# Side-chain replacements in a minibinder against a Sphingopyxis substrate-binding protein

A binder at this site has to cover an exposed, hydrophobic helix face while accommodating the acidic and basic side chains around it, which are costly to strip of water unless given a partner. The target was a substrate-binding domain-containing protein from an unclassified Sphingopyxis, and the starting design was an 86-residue minibinder. All structures and changes in binding were computed, not measured.

Target sequence: MATGRRHIAFVGPQQSPQRQFDERRDGFTAALGLHGLTPIVAEPPAAADRHAQGVAAVQALLAAHPETDAIFAASDMLALGVLQGLKDAGRRVPQDVALIGFDGIRAGTLADPALTTLEPDLDAAGEALVAMALEDDERTRSGTRIPVHLVVRGTA

Starting binder sequence: FRAVVDEDGNALRVDVDIDPDGDGDMDEILAFVRSLVAQIPTLRQIVRTLDLVLEQYREHLGAAAENVPTYRLLRAVRRAFARRAQ

Predicted complex (target, then binder):
């Protein structure tokens, strides 16, 4: 987490049928707990798409918590909406609010500033999926050890 | 996702629900990949089937397919099968 930031929000679904979002939220919360921080959790409102959800989520977040100085978005598409919402509210990124996404999608490189994100090792994930489908090895079947690396760009 | 295959393991069609917001759900993709392994006898035929799926994403979404985590993960799966088929 960025040094000096204390008002850190997670933007993502709080109750999700997709286990991945729950794991991202829980990992984020645990990491903040190690530093004595409790995150602000912002569930995106229903909207037409992930980008629109991100815009709406940041509007609601800043209305309730104008002190927010960092946001972790559960996916890059949400993060791109968050970025737009921060600009609409007059916040500078990363100067006023830092932003980190998840996925490493190409659109994040085209954003202004370019989106800092956590990128899973997709080749490792693909190999794990194939190994599990072929039932090669019980260690491969754990499927929970996909490496993720931080890709620093302009938003954090 | 669903592949319909003939008796020789060739894909007759692949039913793909193209979701531009697809989040790369590993459980859903694993279920699909397992169905391919169960129905299709060779790794090369599986790769060809995955190429049809990826082509449908590109046909519907164009360059925007690169922004879809499900597409990106399926492409990685396709590469993993291709490596094993060599």

Each trial made several replacements in the running best binder, initially the starting design.

## Trial 1

D23S, N67R and A80V were made together. Binder D23 had touched target Q18 and F21 and formed a salt bridge with R50, binder N67 had contacted target I105 and A107, and binder A80 target E127 and V130. With these replacements, predicted affinity fell sharply. The variant could not be placed reliably on the target, so its contacts offered no explanation.

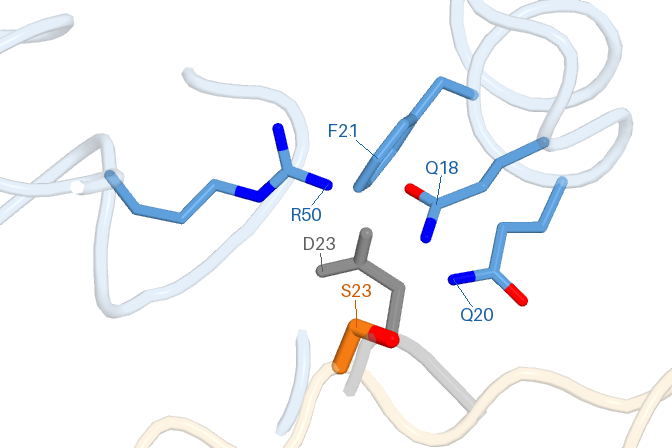
D23S near target Q18, Q20, F21 and R50, with the old side chain gray, the new one orange and target residues blue. The close-ups each come from a single predicted structure, whose polar contacts are dashed; the text follows the consensus of the predictions, so the two can differ.

## Trial 2

D23M, I29V, A76L and R79M were combined. Binder D23 and R79 had paired with target R50 and D123, respectively, while I29 grazed target L129 and A76 rested on target L122. Predicted affinity stood far below that of the running best. No dependable binding mode emerged, although removing both charged partners may have contributed.

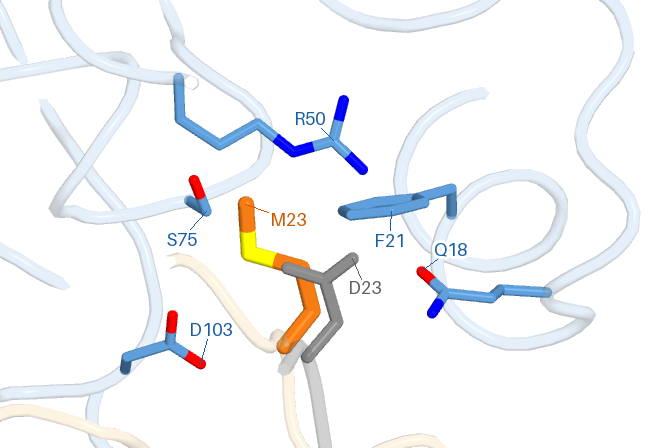
D23M with target Q18, F21, R50, S75 and D103.

## Trial 3

D21Q, D23Y and N67L replaced both loop aspartates next to target R50 and the asparagine hydrogen-bonded to target A107. Modelled in complex, the variant seemed a much weaker binder. The tyrosine gained hydrogen bonds to target S75 and D103, but the links to R50 and A107 disappeared, and the gains apparently could not compensate.

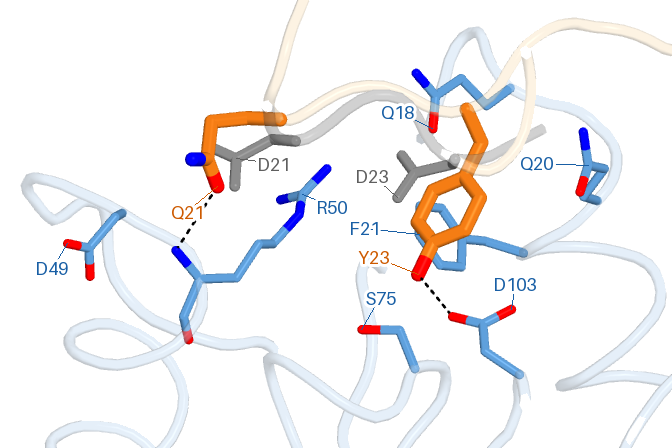
D23Y and D21Q with target Q18, F21, D49, R50, S75 and D103.

## Trial 4

V33I, V37F and P69K altered residues lying against target A133, L134 and D103, respectively. The set was predicted to weaken the complex. The larger hydrophobic residues kept their partners. The lysine paired with target D103 but also approached target R24, whose like charge may have offset the benefit.

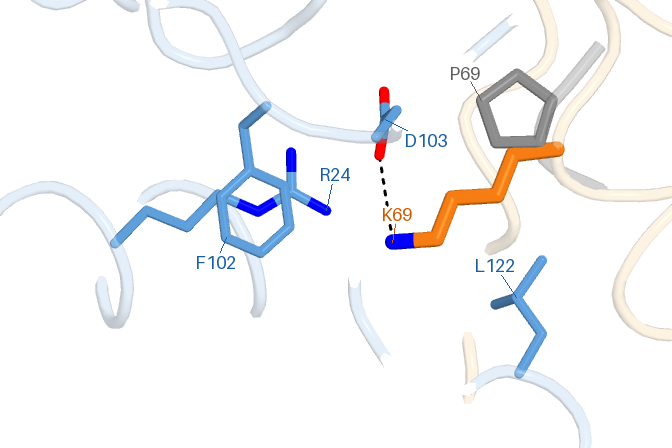
P69K with target R24, F102, D103 and L122.

## Trial 5

This trial introduced N10D, M26R, R72L and A82V. Binder M26 had touched target L129. Binder R72 had bonded to the backbone of target D103 and G104, paired with E119 and lain against I105 and L122. With these replacements, predicted affinity rose, and the variant became the running best.

Binder R26 formed a salt bridge with target E23, whereas L72 retained only target L122. The new charge pair may have helped, and the old arginine's bonds may not have repaid the cost of burying it, but neither effect was isolated. Binder positions 10 and 82 had no lasting target contact before or after.

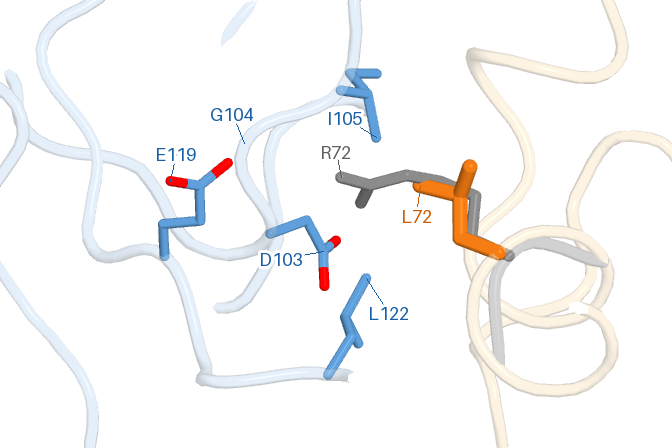
R72L with target D103, G104, I105, E119 and L122.

## Trial 6

E66T, L72V and R83K changed the partners of target R106, L122 and E127, respectively. Computed affinity lay well below that of the running best. The valine still met L122, but the threonine only brushed R106 and the lysine did not sustain the E127 salt bridge. Positive charge alone may be insufficient at binder position 83 without arginine's reach.

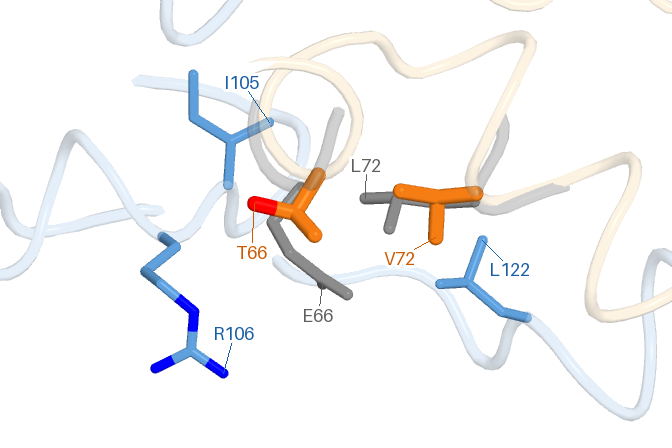
E66T and L72V with target I105, R106 and L122.

## Trial 7

L30I, R34L and L73A all faced the target's hydrophobic helix. Binder L30 had covered target L129, M132 and A133, binder R34 had bonded to the M132 backbone, and binder L73 had met target A125 and L129. The modelled variant appeared to bind far more weakly. The isoleucine reached only L129, the backbone bond vanished, and the alanine lost both former partners, suggesting a loosened interface core.

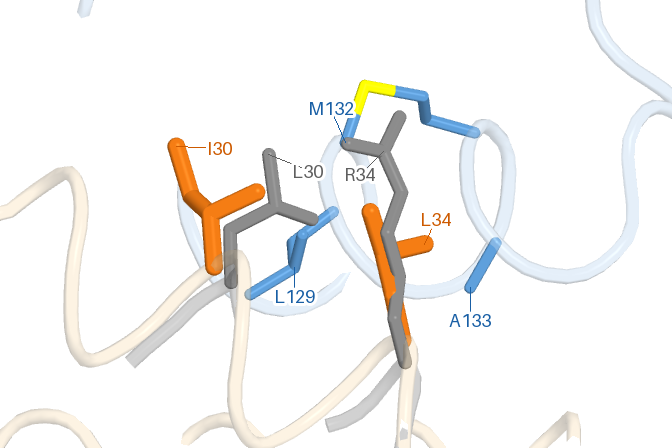
L30I and R34L with target L129, M132 and A133.

## Trial 8

D21W, P69R and V77S replaced an aspartate beside target R50, a proline on target D103 and I105, and a valine on target L129. They were expected to weaken the complex greatly. The binder's placement was uncertain, so a penalty from added bulk or lost hydrophobic cover remained conjecture.

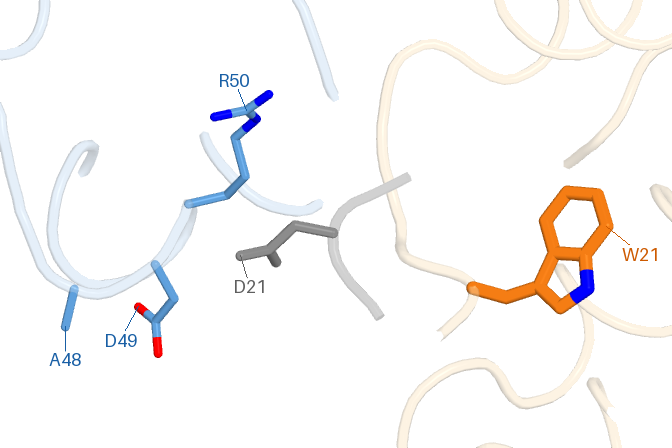
D21W, laid onto the earlier design's pose, with target A48, D49 and R50.

## Trial 9

L12I, D23E and I29V were tried together. Binder L12 had no persistent target contact, I29 skimmed target L129, and D23 engaged target Q20, F21 and R50. With this set, predicted affinity increased, and the variant became the running best.

Binder E23 kept the aspartate's interactions, added a hydrogen bond to target Q18 and lay against R50, while binder V29 settled onto L129. Binder D21 and L72 loosened from target R50 and L122. Glutamate's extra methylene plausibly gave the same charge better reach, although the other replacements could share the credit.

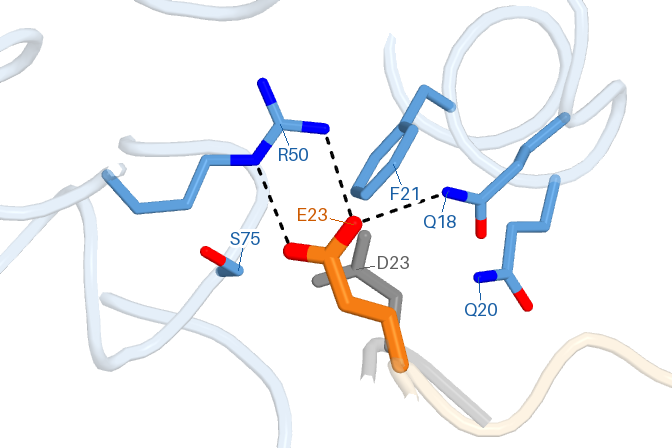
D23E with target Q18, Q20, F21, R50 and S75.

## Trial 10

R26Y, V37I and L72Y replaced the arginine paired with target E23, the valine on target L134 and the leucine grazing target I105 and L122. Predicted affinity stood below that of the running best. Binder Y26 met target A125 and I146, and the other new residues also gained packing. This apparently did not repay the lost salt bridge and a lost hydrogen bond to target Q18.

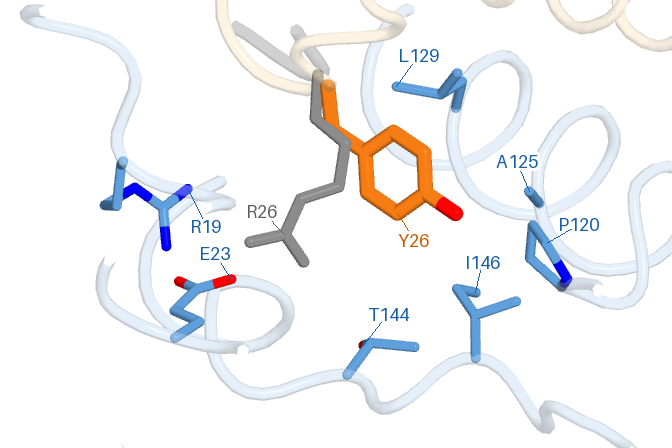
R26Y with target R19, E23, A125, L129 and I146.

## Trial 11

L30E, V37I, E55Q and N67D were combined. Binder L30 had covered target L129, M132 and A133, V37 had touched target L134, N67 had bonded to target A107, and E55 had no regular partner. In the model, binding seemed much weaker. Although binder I37 and D67 gained contacts, E30 kept only target L129. A carboxylate on this hydrophobic patch was the likeliest liability.

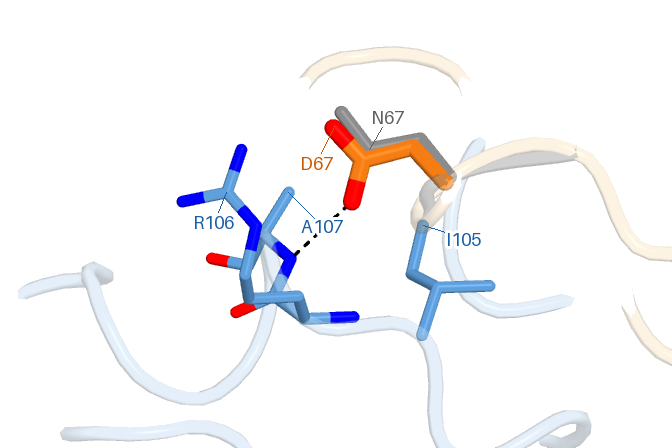
N67D with target I105, R106 and A107.

## Trial 12

The replacements were V37I, E66H, N67S and R84Q. Binder V37 and N67 had contacted target L134 and A107, and binder E66 and R84 had formed salt bridges with target R106 and E127. The set was expected to weaken the complex substantially. Backbone hydrogen bonds survived and the isoleucine added target A133, but both salt bridges were lost, which probably mattered more.

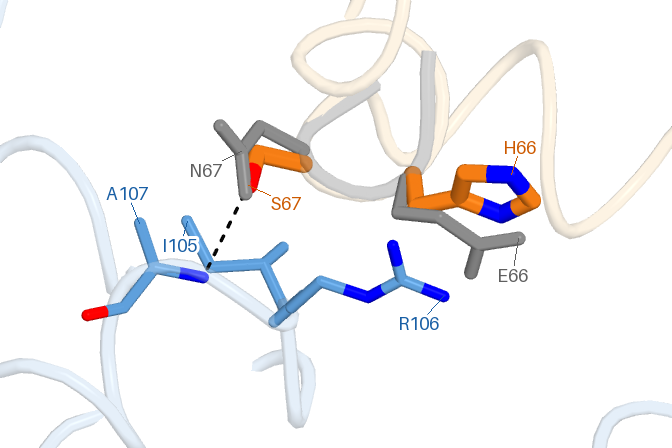
N67S and E66H with target I105, R106 and A107.

## Trial 13

D25S, E66H and R84I were introduced. Binder D25 had brushed target Q18 and Q20, E66 had paired with target R106, and R84 had paired with target E127 while lying across V130 and L134. With these changes, computed affinity dropped steeply. The serine remained peripheral, both salt bridges disappeared, and the isoleucine scarcely reached the target, suggesting that length as well as charge counted at binder position 84.

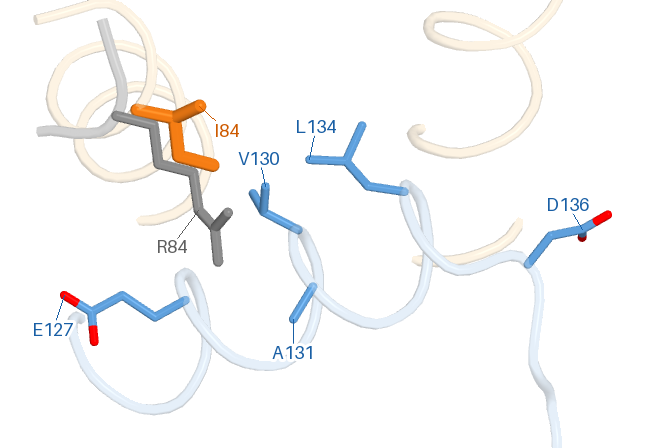
R84I with target E127, V130 and L134.

## Trial 14

E23H, L30G, V33Y and A76Y replaced the glutamate paired with target R50, the leucine covering target L129, M132 and A133, and small residues on target A133 and L122. Modelled affinity lay far beneath that of the running best. The histidine exchanged R50 for target D103, and the glycine left almost no contact. Both tyrosines touched the target, but may have displaced their neighbours, as binder V29 lost target L129 and binder R79 its salt bridge to target D123.

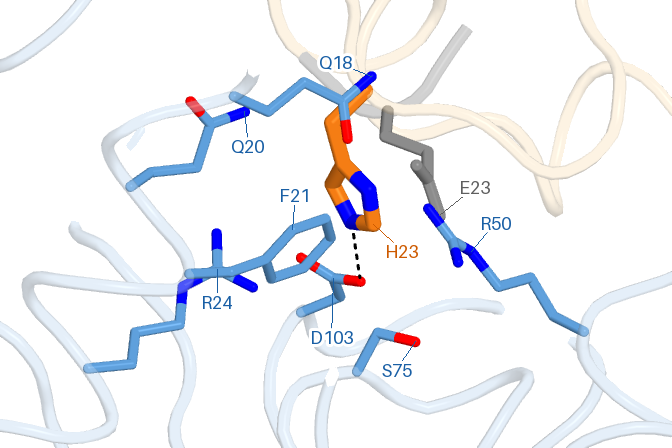
E23H with target Q18, F21, R50 and D103.

## Trial 15

E23D, L73V and R83Q shortened the glutamate bonded to target Q18 and R50, the leucine on target A125 and L129, and an arginine paired with target E127. The modelled variant seemed a far weaker binder. The aspartate kept its R50 salt bridge but missed Q18, the valine made only glancing contact, and the glutamine disengaged. Insufficient reach was a plausible common cause, compounded by the lost positive charge.

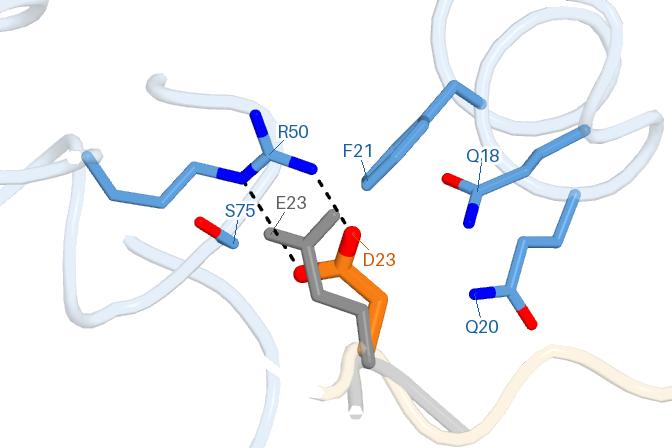
E23D with target Q18, Q20, F21, R50 and S75.

## Trial 16

E66Y, F81R and R83D changed the partners of target R106, V130 and E127, respectively. They were predicted to destabilize the complex severely. No trustworthy arrangement was obtained, but the earlier one would presumably have put a charge on hydrophobic V130 and an acid beside E127.

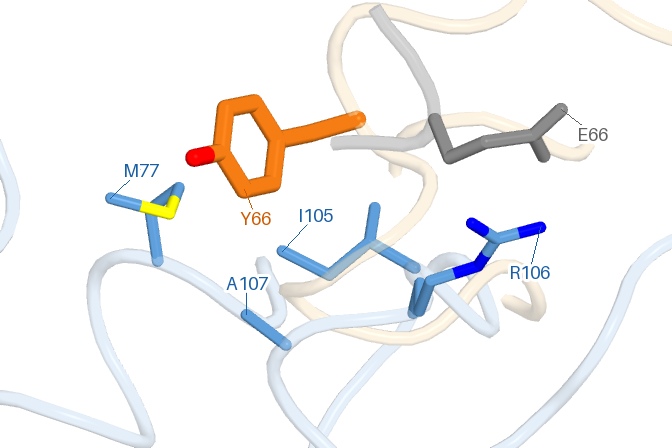
E66Y, laid onto the earlier design's pose, with target M77, I105, R106 and A107.

## Trial 17

V37A, E66Q and R83S replaced the valine on target L134 and charged partners of target R106 and E127. With these replacements, predicted affinity fell a long way. The alanine hardly reached L134, the glutamine touched R106 without a salt bridge or backbone bond, and the serine lost contact. Charge pairing again seemed important, although the lost packing could also have contributed.

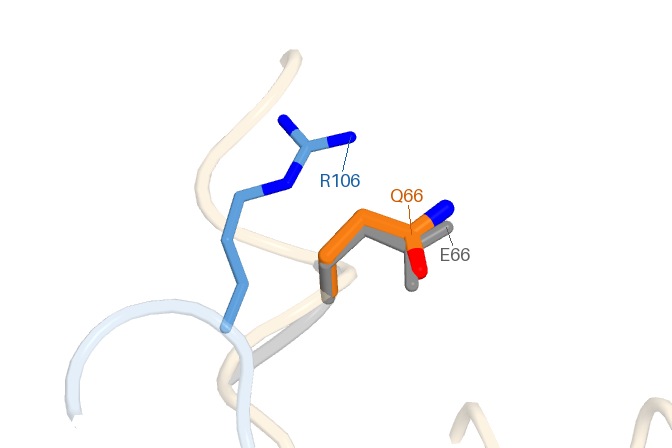
E66Q with target R106.

## Trial 18

L30I, R79G and F81W altered the leucine on target L129, M132 and A133, the arginine paired with target D123, and the phenylalanine on target V130. Expected affinity stood far below that of the running best. The tryptophan added target L134, but the isoleucine traded A133 for target R141, and the D123 salt bridge vanished. Binder E23 and R34 also neared like charges on target D103 and R141, suggesting an unfavorable shift across the interface.

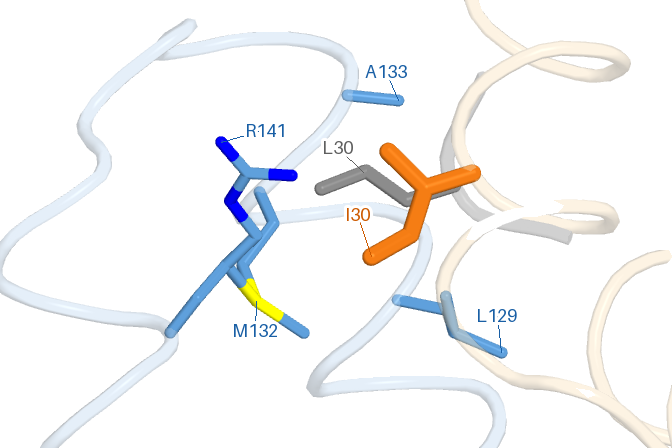
L30I with target L129, M132, A133 and R141.

## The final design

The overall best was the trial 9 variant, carrying N10D, M26R, R72L and A82V from trial 5 together with L12I, D23E and I29V. It was predicted to bind far better than the starting design, and its interface was modelled with confidence.

Final binder sequence: FRAVVDEDGDAIRVDVDIDPDGEGDRDEVLAFVRSLVAQIPTLRQIVRTLDLVLEQYREHLGAAAENVPTYLLLRAVRRAFVRRAQ

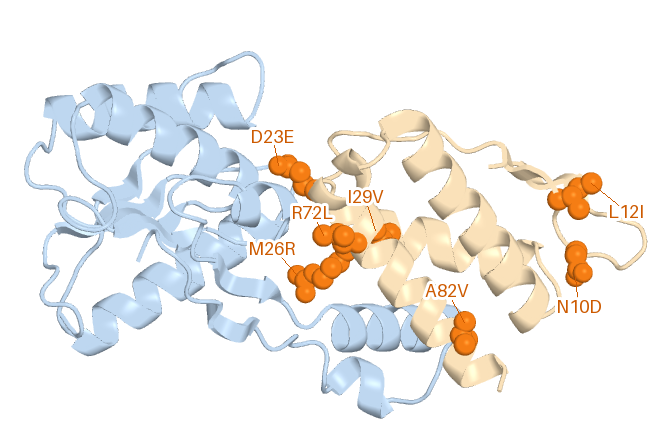
The final complex, with the target pale blue, the binder pale orange and side chains differing from the start as orange spheres.

## What this target wants from a binder

Because no replacement was tried alone, preferences at individual positions are inferences. The predictions favored close hydrophobic cover of the target helix from L122 to L134, supplied by binder V29, L30, V33 and V37 on one helix and L73, A76, V77, A80 and F81 on another. Leucine appeared preferable to isoleucine, glutamate or glycine at position 30, and to alanine or valine at 73.

Around this core, they favored complementary charges with enough reach: binder E23 with target R50, binder R26 with target E23, binder E66 with target R106, binder R79 with target D123, and binder R83 and R84 with target E127. Binder D27 also paired with target R19 but was never varied. Binder N67 bonded to the backbone of target A107, and P69 rested on target D103 and I105. Not every charge pair seemed necessary, since an improved design had leucine in place of binder R72.

The predictions disfavored sets that placed charge on the hydrophobic patch, shortened the core leucines or neutralized the final design's charge pairs. They also disfavored every set that introduced a bulky aromatic residue, even where it gained contacts.